The target was a DUF3833 family protein from Sphingomonas, with this sequence: MFRKFAPLLIVGLAGCVATSAPPQVDALAPGFAPLAFFDGHTEGRGVLRVIASKPRTVHVTGTGRLGPDGALSLVQRIDQEGKQPRTRTWSLKPNRSGGYSSMLSDATGPVLVATDRGRLHIRFRTKGDVRVEQWLVLEPGGRVARNHLVARKFGLRVAVLDETITKID

Its binding site was a set of strands and loops that mixed nonpolar side chains with lysines and arginines. The starting design was an 84-residue helical minibinder: DEDEDEDEELSEEEYEAFEAFFRVLARYADEKGIDDFEDFIFDSSGFDDFMRAFIELYRRSKARRGGGDEDAEEMAELLLEALR

Computed backbone of the complex, before any changes:
Amino acid sequence: MFRKFAPLLIVGLAGCVATSAPPQVDALAPGFAPLAFFDGHTEGRGVLRVIASKPRTVHVTGTGRLGPDGALSLVQRIDQEGKQPRTRTWSLKPNRSGGYSSMLSDATGPVLVATDRGRLHIRFRTKGDVRVEQWLVLEPGGRVARNHLVARKFGLRVAVLDETITKID
Amino acid sequence: DEDEDEDEELSEEEYEAFEAFFRVLARYADEKGIDDFEDFIFDSSGFDDFMRAFIELYRRSKARRGGGDEDAEEMAELLLEALR
């Protein structure tokens, strides 16, 4: 008995994963120094693009404190359009290898943080076996950072966040 | 120095096939009344199982007869029918 297949209707709308490159360091920008940049208050605004979904705006406010042990502790409130606000915490401390020891509240495993040619490069896993990769670069003047975040599942880019972060104080 | 398991980067051809797949999957999610596709992708075991099956089926099909966007869309439709 043969099954009939309905003709496939091709819809020319969303479903494509947005492709953008990690930001490049401006030759006139300082190297990214995360402890100094995030110590105090920061405000981030960006657009999250999830595959087969409408883009959503994201607003992040951060309060960072550099402790006497040289560790940065950052608390972020994340307001994503159409979602309940959530809190994320991030700690960061220089290690002897020239990189950083780090913990992130939404990570399910190790958080790898390094400086790569002036960019801050962060890699970790989150719930649902999602792999996240971020690159942060400073603009000239050192008070604005651009953040490019890619989330992957099964090797497929399923989400991209492009965010501009301003140091308030 | 042993690396943790990392997601395998998809080839450009595989990426194009999965874009076709996601168009079909988005239509399926709409038919099922899934109003937050982001939650479906990130929080659903059903999505994970579907995705694993599709990748395996696509790679087997490509090895036999050569891949293409039309083959990927047909395979996704067949998988979605089986999940109903």

Every complex described here was modelled, and every binding outcome was predicted from those models, not measured.

At the start, the binder's fourth helix laid F37, I41 and F42 against target residues including V50, A52 and V158, and its fifth helix met the target's K153 and F154. Acidic binder residues paired with basic target residues nearby. Each candidate carried edits to the parent, meaning the best binder up to that point.

The first candidate combined E38A and R52H. In the fourth helix, E38 had touched target V50 and hydrogen-bonded to Q80; in the fifth, R52 had rested on target F154. Predicted affinity was essentially unchanged, and the parent stayed. Both replacements kept their nonpolar partners, suggesting that the Q80 bond was dispensable here, although a new salt bridge from binder E8 to target R131 may have compensated.

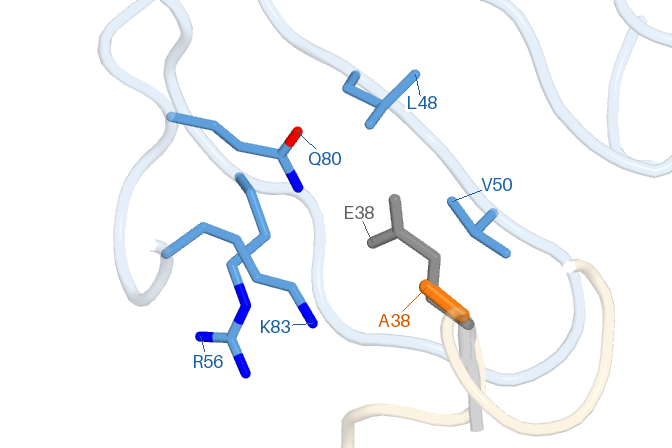
E38A beside target V50 and Q80, with the old side chain gray, the new one orange and target residues blue. Each close-up shows one of several predicted models, with close polar atoms joined by dashes; the text follows the consensus of the predictions, so the two can differ.

Y15W enlarged a second-helix tyrosine that had lain against target L156. The candidate ranked worse and was dropped. Its binding arrangement could not be modelled reliably, so the cause remained unknown.

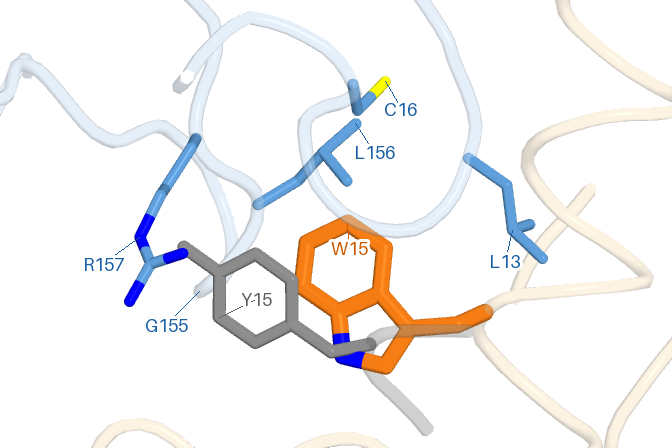
Y15W with target G155, L156 and R157.

F37Y added a hydroxyl to the fourth-helix ring that sat on target loop residue A52. Predicted affinity was much higher, and this became the parent. Tyrosine still touched A52, but the binder docked differently. The gain may have come from that rearrangement, since no hydrogen bond from the hydroxyl accounted for it.

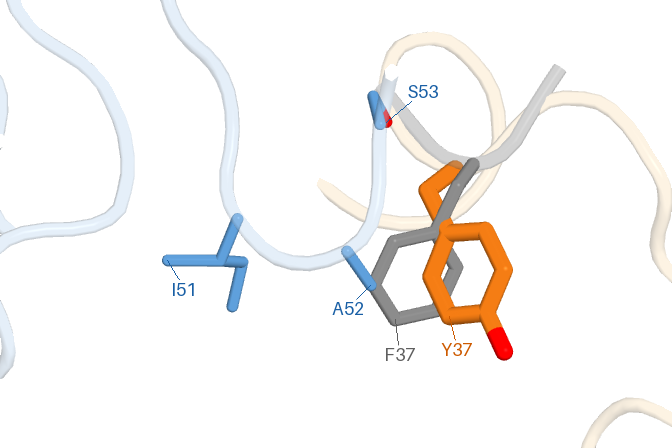
F37Y beside target I51, A52 and S53.

Next came F18E, at a loop residue touching target L13, with D43N, at a fourth-helix position now lacking a stable partner. The candidate ranked level with the parent and was not kept. E18 only grazed the target around L13, and N43 remained free, so the aromatic contact seemed to contribute little.

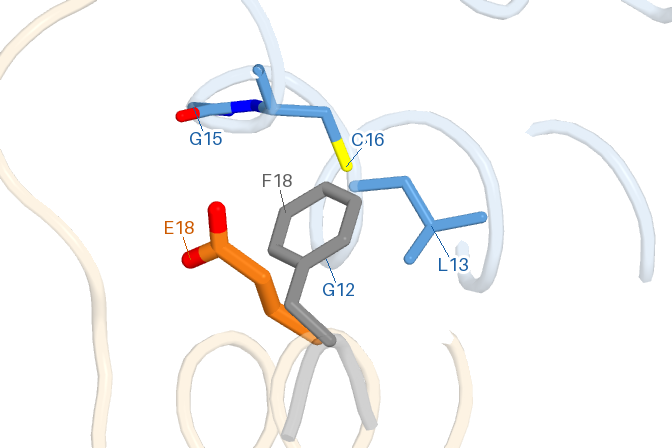
F18E near target L13 and C16, with the old binder laid onto the new pose.

E38Q removed the charge from a residue that had salt-bridged target R56, hydrogen-bonded to Q80 and touched V50 and K83. Predicted affinity fell, and the parent stood. Glutamine retained only the Q80 bond, while binder F21 lost target I51 and L156. In this parent, the charge probably helped seat the helix.

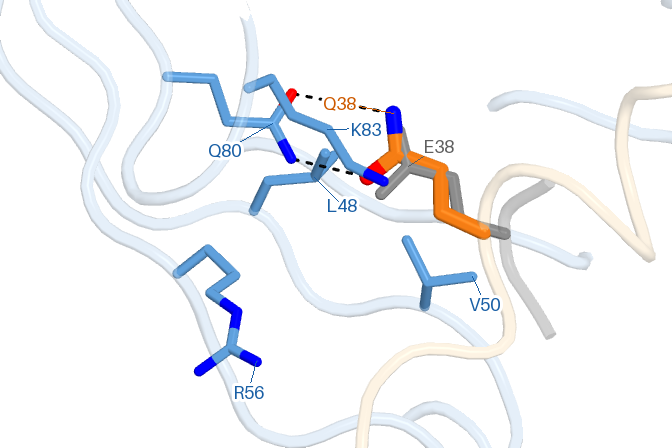
E38Q among target V50, R56, Q80 and K83.

Another candidate joined F22A, D43N and D69E. Only F22, in the third helix, had held a steady contact, with target I51. It ranked far worse and was discarded. Alanine still reached I51 and N43 hydrogen-bonded to target K127, but binder F18 left target L13. Reduced nonpolar burial may have mattered in this pose, though no edit could be singled out.

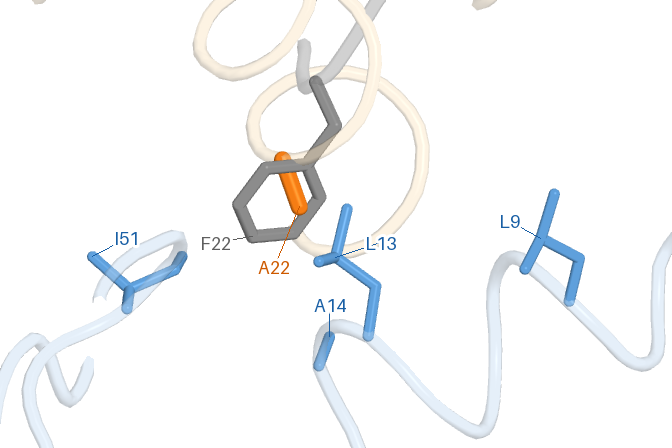
F22A near target L13 and I51.

Y37P replaced the tyrosine lying on target A52. Predicted affinity dropped sharply, so tyrosine was retained. Proline also touched A52, which pointed to a cause beyond that contact: with a constrained backbone and no amide hydrogen, it may have altered how the fourth helix sat.

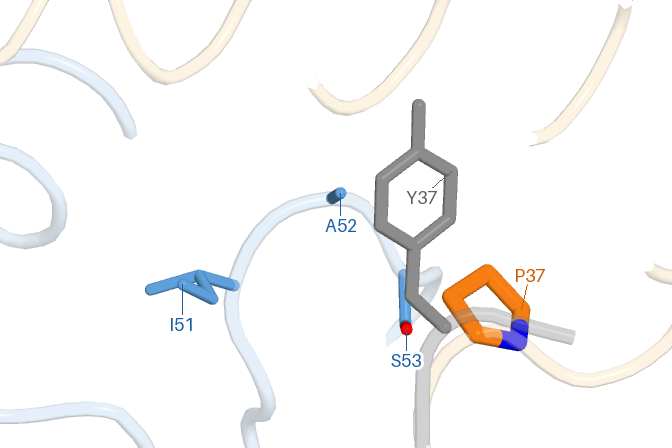
Y37P beside target I51, A52 and S53.

D5V changed a first-helix aspartate that had no lasting target contact. The ranking hardly moved, and the edit was left behind. Valine found no partner either, as expected for a position outside the interface.

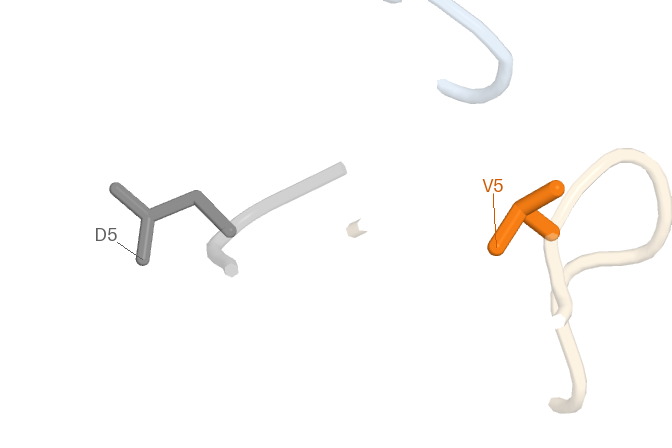
D5V, with the old binder laid onto the new pose and no target residue close enough to draw.

D1Y and D36F put aromatic rings in place of two loop acids. D1 had paired with target R119, and D36 with target R56 and K83. The candidate ranked far below the parent and was rejected. In a different pose, Y1 was unengaged, while F36 touched target A52 and made backbone hydrogen bonds with A52 and S53. These gains apparently could not repay the lost salt bridges.

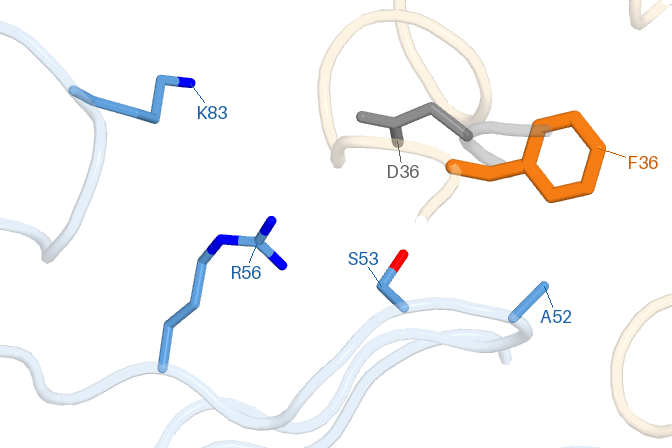
D36F with target A52, S53, R56 and K83.

E6L was tried with Y15N. In the first helix, E6 had bridged to target R152 and R157, whereas Y15 had no stable partner in this parent. Predicted affinity was much lower, and neither edit survived. L6 leaned on target R131, N15 stayed free, and binder E38 lost its bridge to target R56. Lost charge pairing was again a plausible cause, though Y15N may have contributed.

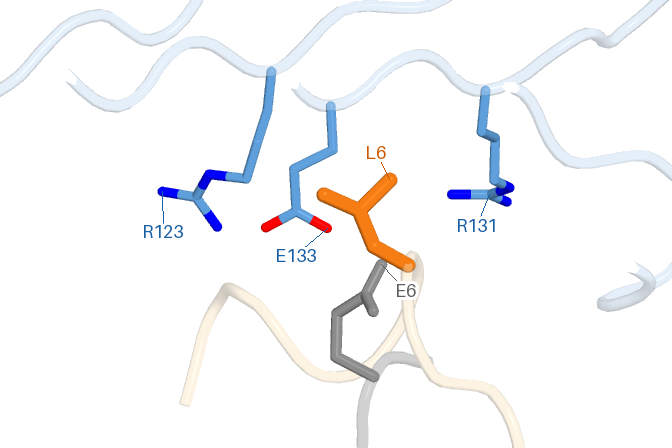
E6L near target R123, R131 and E133, with the old binder laid onto the new pose.

E38Q then returned alongside A17K and A76L. E38 had engaged target V50, R56, Q80 and K83; the alanines, in the second and sixth helices, had no steady partners. This candidate ranked better and became the parent. Q38 kept those neighbours, now hydrogen-bonding to R56 as well as Q80, and binder E8 and E9 settled onto target F154. K17 and L76 made no stable target contact. Since E38Q alone had ranked worse, one or both probably helped indirectly, perhaps through the binder's fold.

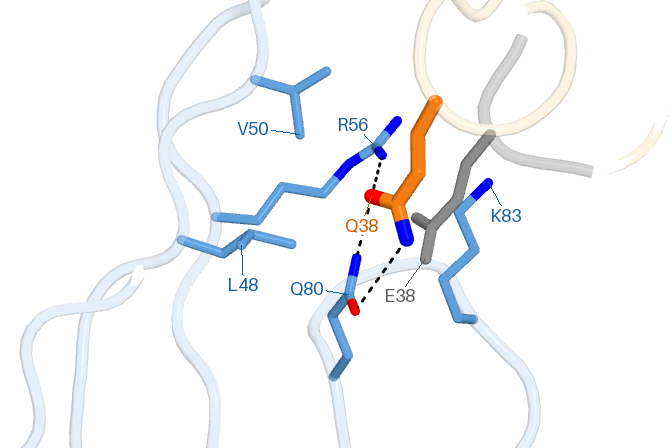
E38Q with target V50, R56, Q80 and K83.

The following candidate carried E19D, F22A and D30E. F22 had touched target G15, C16 and I51, while loop residue E19 and third-helix D30 were unengaged. Predicted affinity held steady, and the parent remained. A22 reached only G15, and binder Y15 picked up target G155. The large ring at position 22 appeared unnecessary in this background.

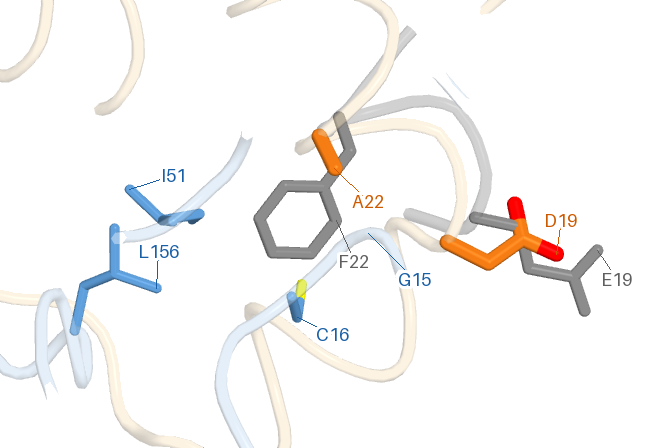
F22A and E19D near target G15, C16 and I51.

F22S and Y37L removed two rings, the first from target G15, C16 and I51 and the second from target A52. The pair ranked better, and both were carried forward. Serine merely brushed I51 and A52, while leucine preserved the A52 contact. Binder Y15, F21 and M51 gained target G155, I51 and L156 respectively, although binder I41 lost I51. Smaller side chains may have let other residues settle closer, but neither edit was tested alone.

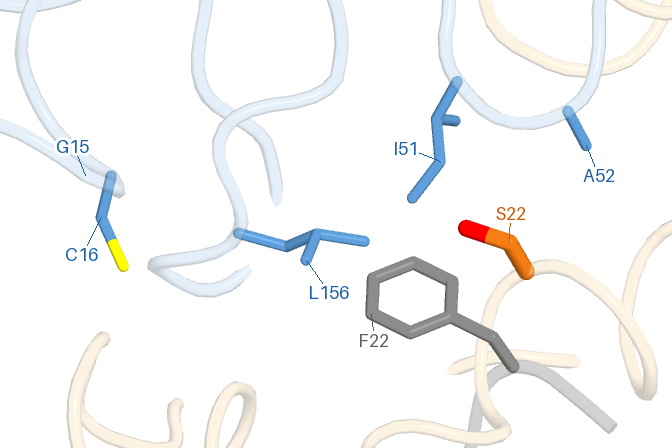
F22S with target G15, C16, I51 and A52.

E4D, E14Q and F18E altered the first helix, the second helix and a loop, all at positions without steady target contacts. Predicted affinity was lower, and the edits were set aside. E18 formed a salt bridge with target R157, but binder E9 left target F154 and G155, and binder L10 lost its backbone hydrogen bond to F154. The new ion pair seemed a poor trade for that loop's hold.

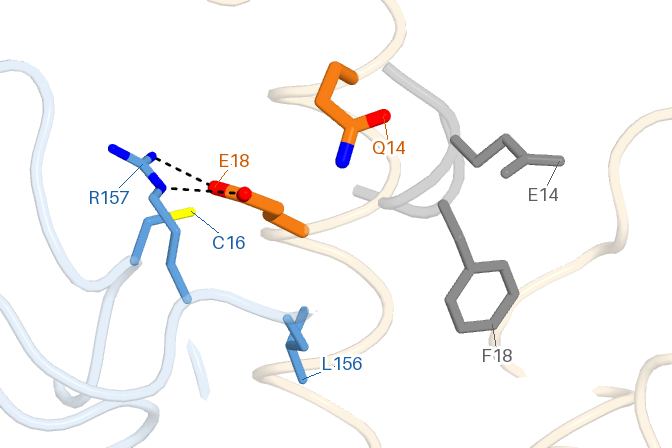
F18E and E14Q near target C16, L156 and R157, with the old binder laid onto the new pose.

D39N neutralized a fourth-helix aspartate paired with target K83. It ranked about the same and was not adopted. Asparagine hydrogen-bonded to the same lysine, suggesting that a neutral polar partner sufficed.

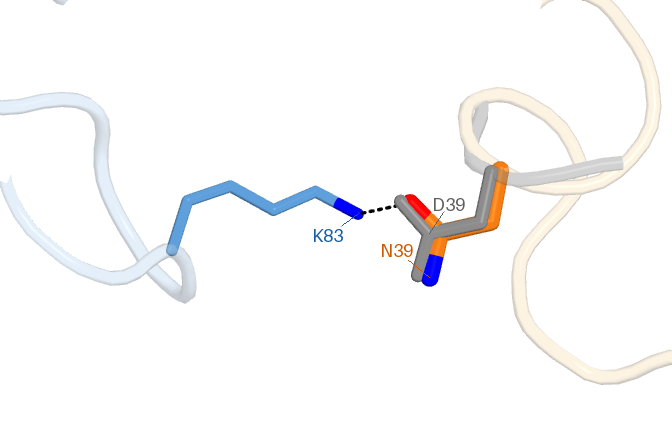
D39N beside target K83.

E8G, Q38N and R52V came together. E8 and R52 had both touched target F154, while Q38 had contacted target V50 and hydrogen-bonded to R56 and Q80. The candidate ranked worse, leaving the parent in place. G8 and V52 lost contact, N38 only skimmed its neighbours, and binder E9 and L10 lost their interactions with F154. Shorter side chains probably lacked the reach, and glycine may have loosened the loop.

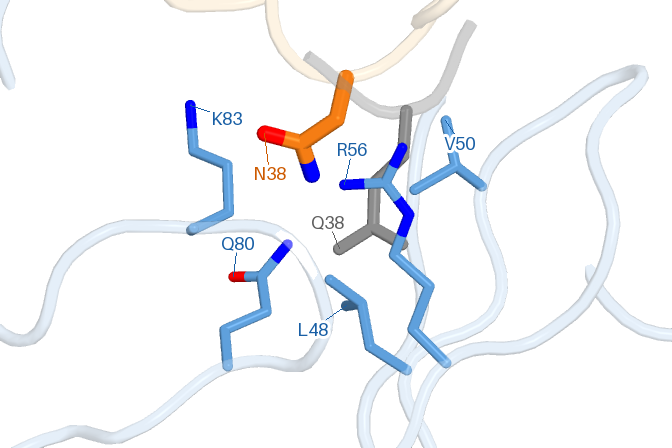
Q38N near target V50, R56 and Q80, with the old binder laid onto the new pose.

A further candidate combined E9P, L37F and I41V. E9 had bridged to target R131 and touched F154 and G155; L37 had rested on target A52; I41 had met target V158 and made a backbone hydrogen bond with K153. Predicted affinity was far lower, and the parent was kept. F37 and V41 retained those partners, but P9 disengaged, binder L10 and Y15 lost hydrogen bonds to target F154, and binder E12 lost its bridge to target R157. Distortion of the loop by proline was a likely, unproven cause.

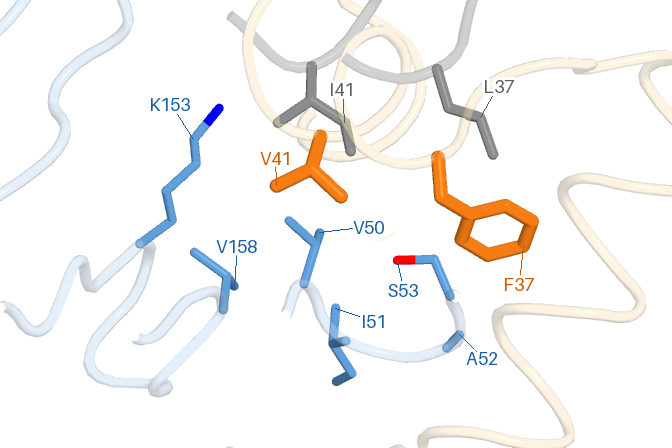
I41V and L37F with target A52, K153 and V158.

The best design was therefore the candidate that introduced F22S and Y37L. It differed from the start by A17K, F22S, F37L, E38Q and A76L, ranked far better, and had a confidently modelled interface. Its sequence was: DEDEDEDEELSEEEYEKFEAFSRVLARYADEKGIDDLQDFIFDSSGFDDFMRAFIELYRRSKARRGGGDEDAEEMLELLLEALR

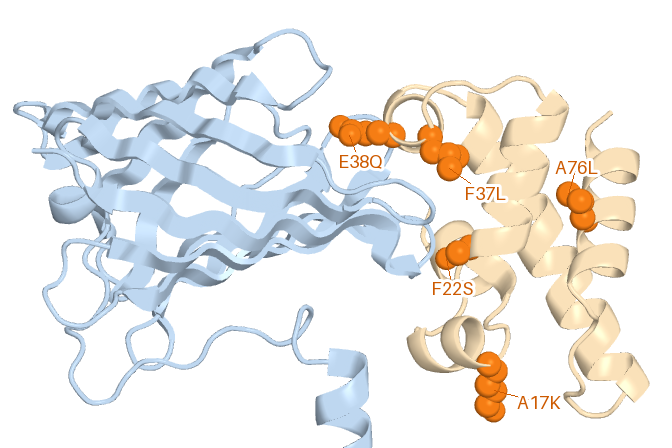
The final complex, with the target pale blue, the binder pale orange and side chains that differ from the start as orange spheres.

Overall, the predictions favored a nonpolar centre bordered by acidic and polar groups. Binder I41, F42 and F47 covered the target strand around V158, F21 met target I51 and L156, and M51, R52 and I55 gathered on target F154. Binder residues 8 to 10 and Y15 held that same target loop through packing and hydrogen bonds to its backbone. Around them, binder E9, E12, D36, D43 and D48 paired with target arginines and lysines.

On the binder, position 37 suited tyrosine, or leucine alongside S22, and position 22 could be small in the later backgrounds. Position 38 favored a polar side chain long enough to reach target R56 and Q80, with glutamine preferred only in the company of K17 and L76. Position 39 accepted an acid or an amide. The predictions disfavored proline at 37 and tryptophan at 15, along with combinations that put hydrophobic residues in place of the paired acids at 6 or 36, or pulled the binder's 8 to 10 loop away from target F154.